The target is a transcriptional regulator from Fusobacterium, possibly a single domain of it. Its site spans several helices and the loop near the C-terminus, and the binder is an antibody Fv.

Target sequence: MEQIILKNQTSILTAEEVASICKVKIGKAYQIIRVLNKELEKKGFLTLRGRVNREYLLERLGLKESA

Starting Fv: VH: QVQLVQSGAEVKKPGASVKVSCKGSGYDLEIEPIHWVRQAPGQRLEWIGEILAMLDRIKYNQKFKGRVTLTVDISASTAYMELSSLRSEDTAVYYCARPDVELSPTALGIWGQGTLVTVSS VL: DVVMTQSPLSLPVTPGEPASISCRSSQSLVDSDGKTYLNWYLQKPGQSPQLLIYGASNRASGVPDRFSGSGSGTDFTLKISRVEAEDVGVYYCMQTLQTPRTFGQGTKVEIK

Modelled complex:
Amino acid sequence: MEQIILKNQTSILTAEEVASICKVKIGKAYQIIRVLNKELEKKGFLTLRGRVNREYLLERLGLKESA
Amino acid sequence: QVQLVQSGAEVKKPGASVKVSCKGSGYDLEIEPIHWVRQAPGQRLEWIGEILAMLDRIKYNQKFKGRVTLTVDISASTAYMELSSLRSEDTAVYYCARPDVELSPTALGIWGQGTLVTVSS
Amino acid sequence: DVVMTQSPLSLPVTPGEPASISCRSSQSLVDSDGKTYLNWYLQKPGQSPQLLIYGASNRASGVPDRFSGSGSGTDFTLKISRVEAEDVGVYYCMQTLQTPRTFGQGTKVEIK
Repeated sequence: MEQIILKNQTSILTAEEVASICKVKIGKAYQIIRVLNKELEKKGFLTLRGRVNREYLLERLGLKESA
Repeated sequence: QVQLVQSGAEVKKPGASVKVSCKGSGYDLEIEPIHWVRQAPGQRLEWIGEILAMLDRIKYNQKFKGRVTLTVDISASTAYMELSSLRSEDTAVYYCARPDVELSPTALGIWGQGTLVTVSS
Repeated sequence: DVVMTQSPLSLPVTPGEPASISCRSSQSLVDSDGKTYLNWYLQKPGQSPQLLIYGASNRASGVPDRFSGSGSGTDFTLKISRVEAEDVGVYYCMQTLQTPRTFGQGTKVEIK
């Protein structure tokens, strides 16, 4: 249960969280979210304005913790 | 079909440098990761590194540590790979590649045509 | 580095017959997100590599359904149900979970 909760607790990121993860200013974070959500919409996913899927962000931008 | 166009073949002497260009059409290279892969004659494909300009994030294969520089000129829609202190074993076809993000954010689905770099004395 | 080992290295086939190529990784290619970071490429003579399979089992756009990928963890297989003449070339597996990204040695598929 705890491992499931940890995996899912940040499934959707806000612009502030994106800015922090990517180390960019908030305006750039919104730009990133818009681009990634357009890609996800083309794949048939529902998206939320100002929000982005955590796993897609990390994979798409090469930010997974494997070195 | 081909969406990445690379610079032409080069012949270099040992100790020189080479800079291969990779021009994308209709793409925003700022958010698109660009990978570089090489293939020496008769050998397997070998990953050199990747660059994502928006995050100023560059990853290198440690094998090329200190010899390879990856850059992107966003206004020219062009990525560059520079390899210095060339040796004969650097003779290879050098490819740029990027993910086909409609399929996968990481699987390299779009490849340049390749640039032959020959290093000979 | 993650070592990718392919077998066989040379695979002569008769058109219309099945072909099977194995790829083994030195580490698991399944990440904590449950996804598998294993791709298959075909490099036809004189051409750039072309993506066939991503995520171990998903066909890329335009790839015929005679190509299928399977496997999980460290053991992966590419199958061609009926080999055609245009399938000749060198097949590579590639892992994208770890840096550096690494390829197998290649499997040369030839007609005969």

Binder residues are marked heavy or light and numbered sequentially along each chain, not by an antibody scheme; unmarked residues belong to the target. The site combines nonpolar C22, I32, V35, L61 and L63 with charged residues such as K28, E59, R60 and K64. All structures and binding outcomes here are computer predictions, not measurements. Each design modifies the baseline, the best sequence so far, initially the starting Fv.

## Design 1: heavy I31Y/light D33N

Heavy I31, in CDR-H1, rests against V35 and makes a backbone hydrogen bond to R60. Light D33, in CDR-L1, pairs with K64 but lies near the like-charged E59. With tyrosine and asparagine in their places, predicted binding is improved, and both are carried forward.

The tyrosine keeps the old contacts and adds packing and a hydrogen bond with Q31, while the asparagine hydrogen-bonds to E55. Extra contact and reduced repulsion may both contribute, but this design cannot separate them.

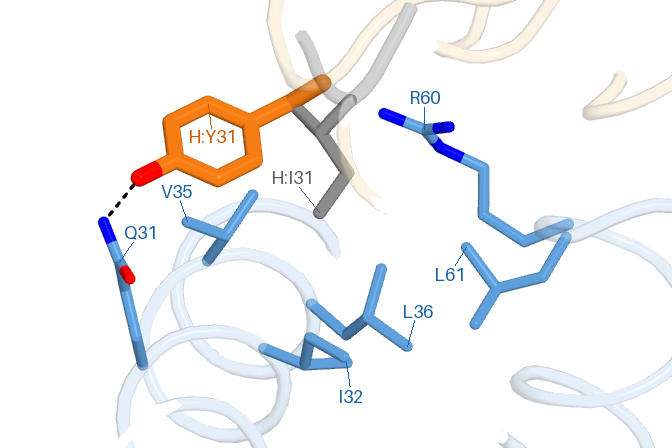
Heavy I31Y beside Q31, V35 and R60, with the old side chain gray, the new one orange and target residues blue. Throughout, dashed lines are the polar contacts of just the one model drawn; some don't hold up in repeat predictions, and the text doesn't count them.

## Design 2: light Y37L

Light Y37, in CDR-L1, lies against E59 and hydrogen-bonds to K64. Leucine here is expected to hurt. It makes no stable target contact, and heavy T106 loses touch with E59, suggesting that tyrosine's reach and hydroxyl matter.

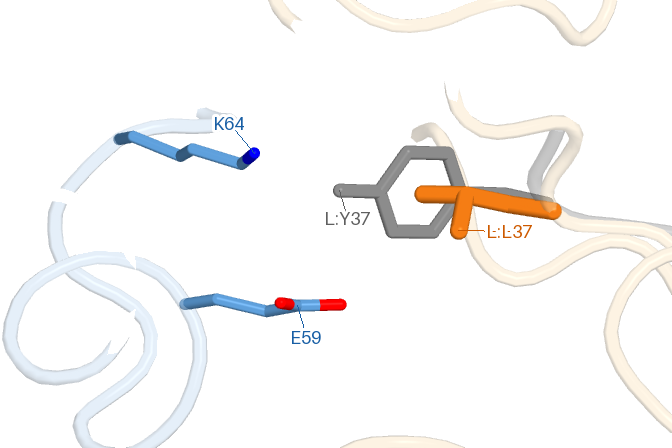
Light Y37L with E59 and K64.

## Design 3: heavy E102D

Heavy E102, in CDR-H3, only grazes K43. Shortening it to aspartate leaves predicted binding essentially unchanged, and the baseline stands. Aspartate forms a salt bridge with K42, which may gain little if water competes for both charges.

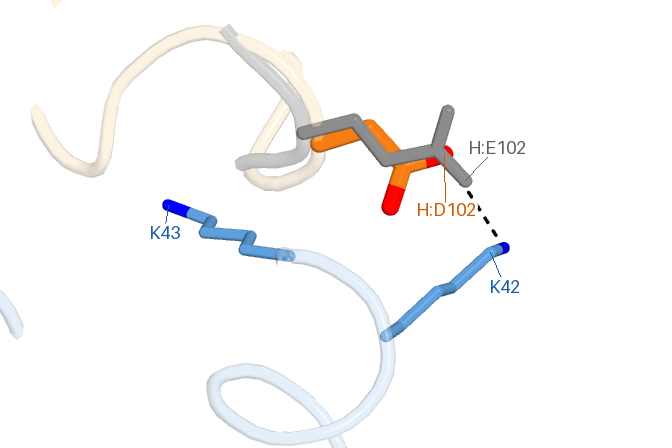
Heavy E102D with K42 and K43.

## Design 4: heavy P105V

Heavy P105, in CDR-H3, nestles against Y56, E59 and R60. The valine design ranks about level with the baseline and is not kept. Valine touches the same residues, so compact nonpolar bulk seems more relevant than the proline ring.

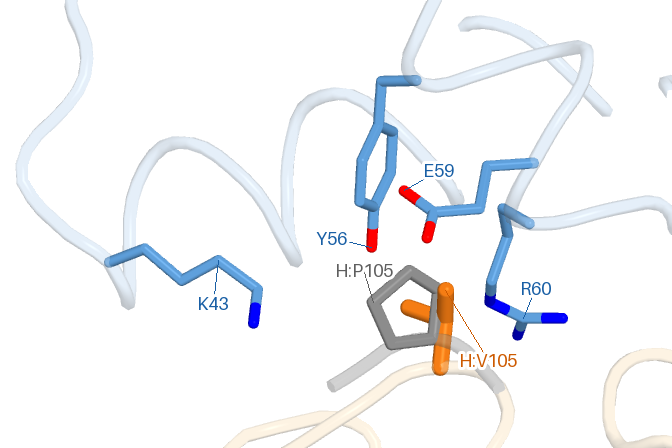
Heavy P105V among Y56, E59 and R60.

## Design 5: heavy Y31F

Heavy Y31 contacts Q31, V35 and R60, and phenylalanine removes its hydroxyl. Predicted affinity is about the same, so tyrosine stays. The packing and backbone bond persist without the hydrogen bond to Q31, which therefore appears dispensable.

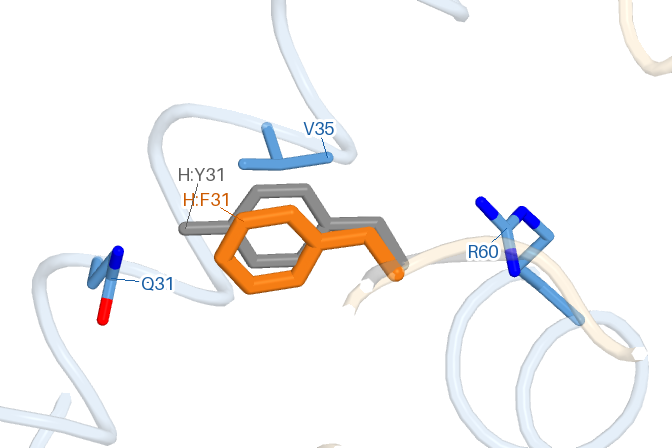
Heavy Y31F with Q31, V35 and R60.

## Design 6: heavy M54E

Heavy M54, in CDR-H2, lies against I32 and L61. With glutamate, the modelled interaction gets much weaker. No reliable pose emerges, so the new contacts are unknown, but burying a charge against these nonpolar residues is probably costly.

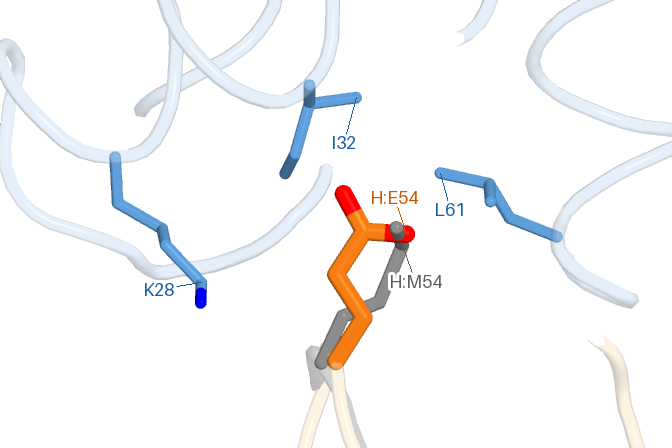
Heavy M54E laid onto the baseline pose, with K28, I32 and L61.

## Design 7: heavy Y31T/light Y37R

Heavy Y31 engages Q31, V35 and R60, and light Y37 engages E59 and K64. Replacing them with threonine and arginine lowers predicted affinity. Threonine loses Q31, arginine only brushes E59, and the salt bridge from light D31 to K64 disappears. Either substitution, or both, could be responsible.

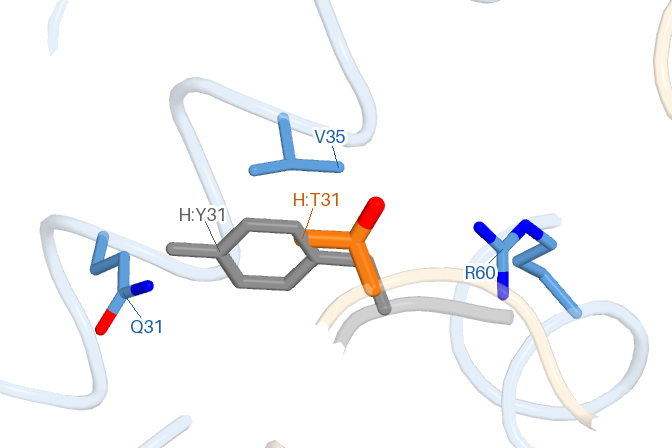
Heavy Y31T with Q31, V35 and R60.

## Design 8: heavy V101D

Heavy V101, in CDR-H3, leans on R60 and makes a backbone hydrogen bond to K43. The aspartate design ranks lower. The backbone bond survives, but the R60 packing goes and heavy P105 leaves Y56. New contacts from heavy Y27 to V35 and E39 do not compensate. Despite its basic neighbours, this position seems to favor nonpolar packing over an acid.

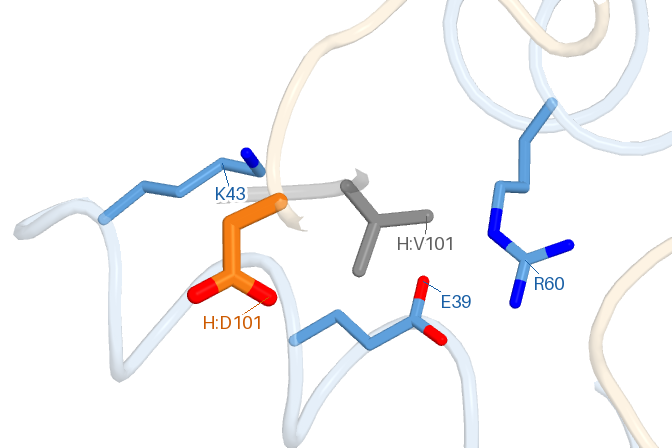
Heavy V101D with E39, K43 and R60.

## Design 9: heavy M54V

Heavy M54, which contacts I32 and L61, becomes valine. Predicted affinity is much higher, and this design becomes the baseline. Valine sits against K28 and I32, and heavy Y31 now reaches I32 too. A short, branched side chain may let the loops settle closer than flexible methionine does, without the charge that glutamate brings.

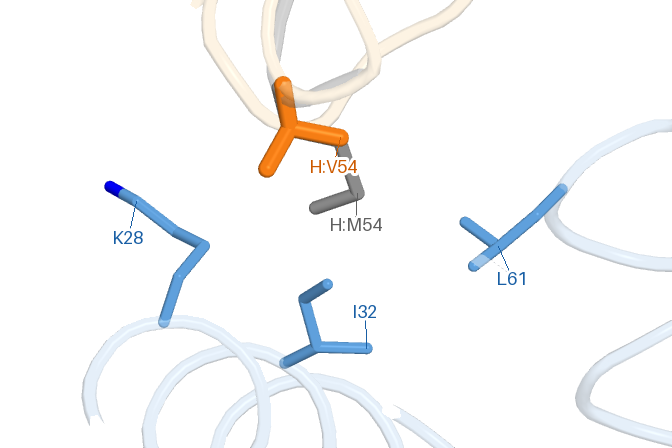
Heavy M54V with K28, I32 and L61.

## Design 10: heavy R57F/V101D

Heavy R57, in CDR-H2, hydrogen-bonds to the backbone of L61 and G62, while heavy V101 contacts E39, K43 and R60. With phenylalanine and aspartate, predicted binding is greatly reduced, and the pose is too uncertain to interpret. The aspartate is unfavorable alone in design 8, and phenylalanine cannot make arginine's hydrogen bonds, but its share of the loss is unknown.

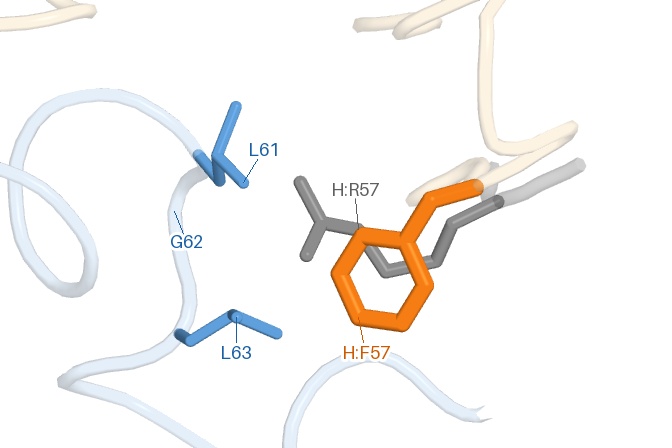
Heavy R57F laid onto the baseline pose, with L61, G62 and L63.

## Design 11: heavy Y31I

Heavy Y31, now touching Q31, I32, V35 and R60, reverts to isoleucine. The modelled interaction gets weaker. Only the hydrogen bond to Q31 is lost, yet phenylalanine does without that bond in design 5. The broad aromatic ring is thus the likelier source of tyrosine's advantage.

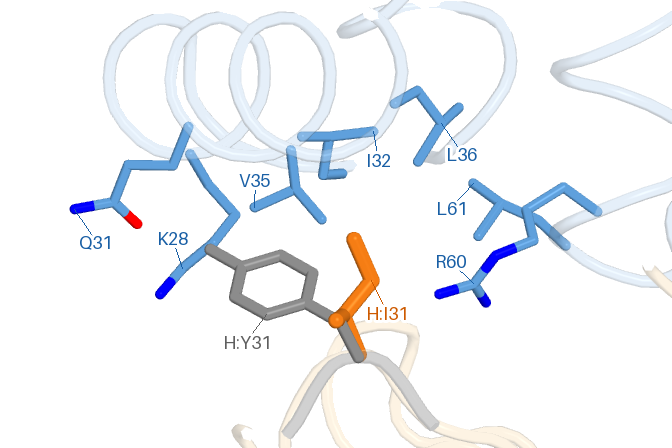
Heavy Y31I with Q31, I32, V35 and R60.

## Design 12: heavy L52W

Heavy L52, in CDR-H2, meets L61. Tryptophan here is expected to hurt severely. It spreads across R60, L61 and G62, while heavy R57 loses its packing with G62. The large ring probably crowds a space sized for leucine.

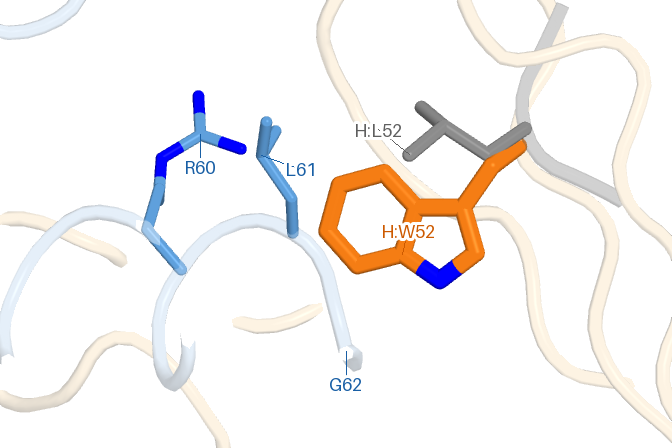
Heavy L52W with R60, L61 and G62.

## Design 13: light Q98R

Light Q98, in CDR-L3, has only marginal contact with E65. Arginine makes little difference to predicted binding and is not adopted. It finds no lasting partner, even with that acid nearby, consistent with a peripheral position.

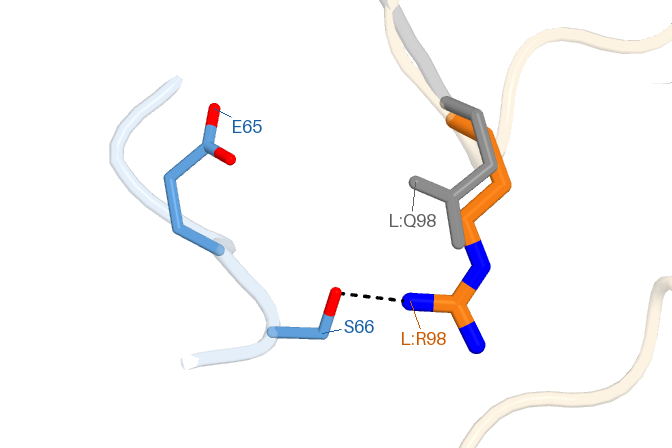
Light Q98R with E65 and S66.

## Design 14: heavy L52I

Heavy L52, against L61, is exchanged for its isomer isoleucine. The design ranks lower. Contact with L61 remains, but heavy R57 gives up its L61 hydrogen bond and G62 packing and touches L63 instead. Branching nearer the backbone may fit less well, although the contacts do not settle the cause.

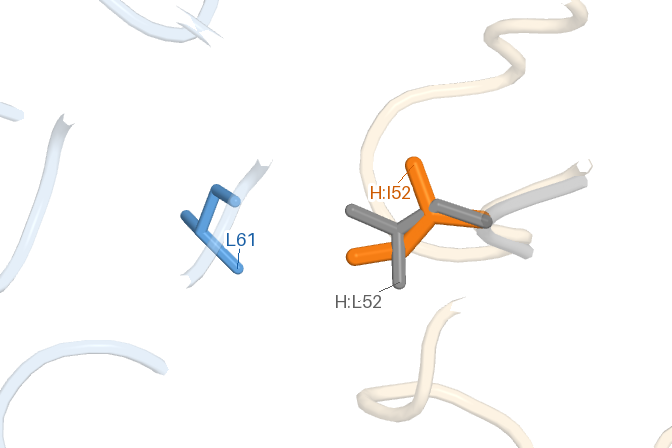
Heavy L52I with L61.

## Design 15: heavy P33I

Heavy P33, in CDR-H1, scarcely reaches R60. Isoleucine is expected to help, and it joins the baseline. It adds nonpolar contact with L61, the likely source of the gain. Heavy R57 shifts to L63 and loses its hydrogen bonds to the target backbone, so these appear nonessential here.

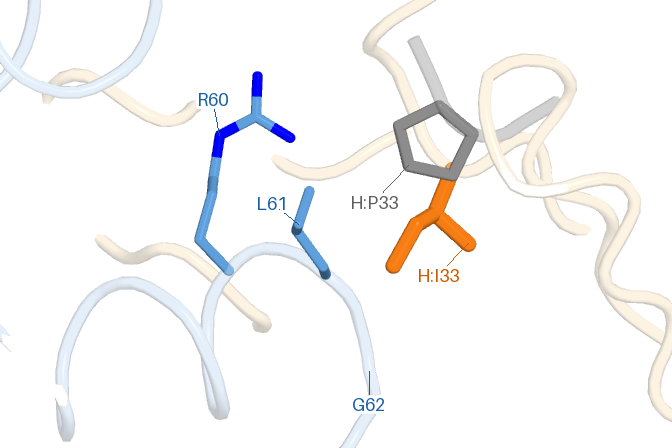
Heavy P33I with R60, L61 and G62.

## Design 16: light N33G

Light N33 touches N8 and hydrogen-bonds to E55. With glycine, predicted affinity holds about steady, and asparagine is retained. Glycine has no persistent target contact, implying that asparagine's interactions contribute little.

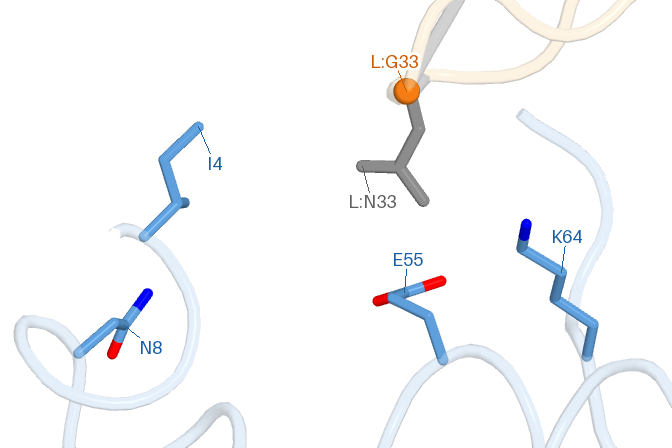
Light N33G with I4, N8, E55 and K64.

## Design 17: heavy L55W/light N33L

Heavy L55, in CDR-H2, sits among C22, L61 and L63, while light N33 contacts N8 and E55. With tryptophan and leucine, the design ranks far lower. Tryptophan leaves L63 and extends to V24 and I32, and heavy V54 loses K28 and I32. The light-chain leucine still touches E55. Crowding by tryptophan is a plausible cause, given the tolerance at light position 33, but neither substitution is tested alone.

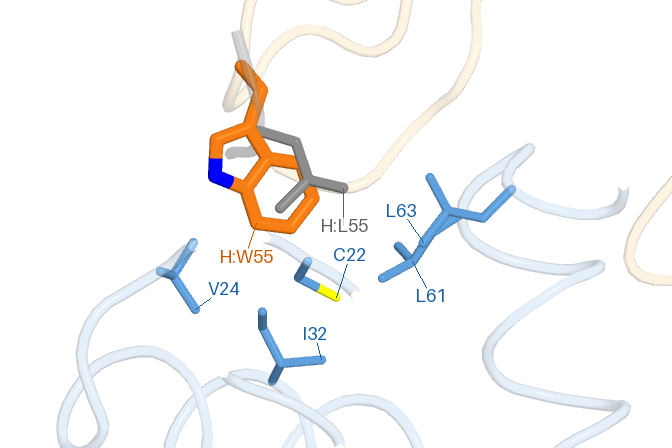
Heavy L55W with C22, V24, I32, L61 and L63.

## Design 18: light N33V

Light N33, beside N8 and E55, becomes valine. Predicted binding is about unchanged, and the baseline is kept. Valine rests on E55 without a hydrogen bond, again suggesting that this bond adds little.

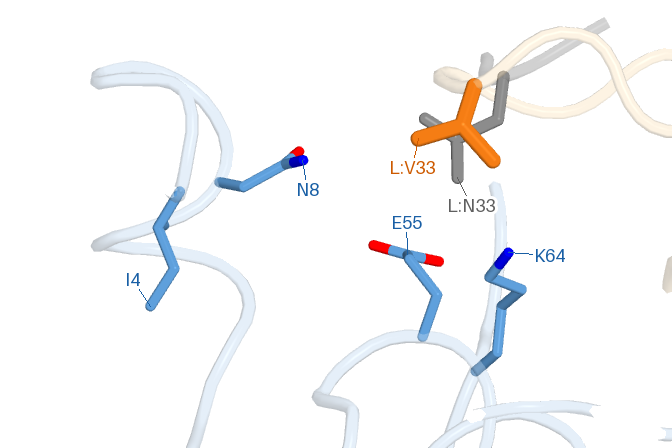
Light N33V with I4, N8, E55 and K64.

## Final design

The best is design 15, which carries heavy I31Y/P33I/M54V and light D33N. It ranks far higher than the starting Fv, and its interface is predicted with confidence.

Final Fv: VH: QVQLVQSGAEVKKPGASVKVSCKGSGYDLEYEIIHWVRQAPGQRLEWIGEILAVLDRIKYNQKFKGRVTLTVDISASTAYMELSSLRSEDTAVYYCARPDVELSPTALGIWGQGTLVTVSS VL: DVVMTQSPLSLPVTPGEPASISCRSSQSLVDSNGKTYLNWYLQKPGQSPQLLIYGASNRASGVPDRFSGSGSGTDFTLKISRVEAEDVGVYYCMQTLQTPRTFGQGTKVEIK

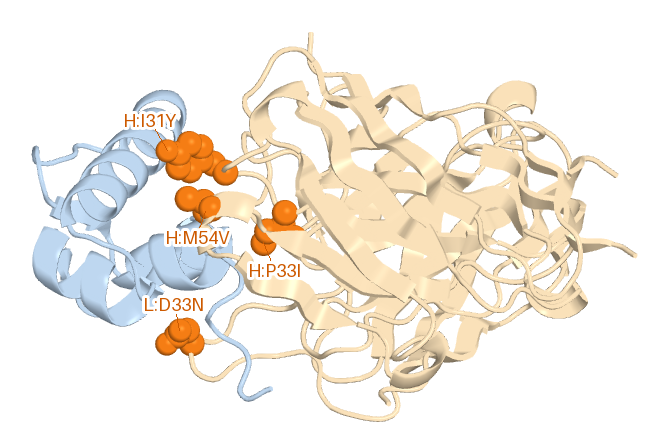
The whole final complex, with the target pale blue, the binder pale orange and side chains that differ from the start as orange spheres.

## What the predictions favor

The predictions favor closely fitted nonpolar side chains against I32, V35, L61 and L63. On the heavy chain, this means an aromatic ring at 31, isoleucine at 33, leucine at 52 and valine at 54, with leucine retained at 55. Beside R60, heavy 101 prefers valine to aspartate, and heavy 105 accepts proline or valine. On the light chain, tyrosine at 37 suits the region around E59 and K64.

Salt bridges surround this core, including heavy E30 to K28, light D31 to K64 and light K35 to E59, though these are not tested individually. Light 33 accepts asparagine, glycine or valine, and the substitutions at light 98 and heavy 102 have little predicted effect.

The predictions argue against acids at heavy 54 and 101, tryptophan or isoleucine at heavy 52, leucine at light 37 and, less certainly, tryptophan at heavy 55. Overall, they reward side-chain fit on the hydrophobic patch more than sheer bulk or extra polar contacts at the rim.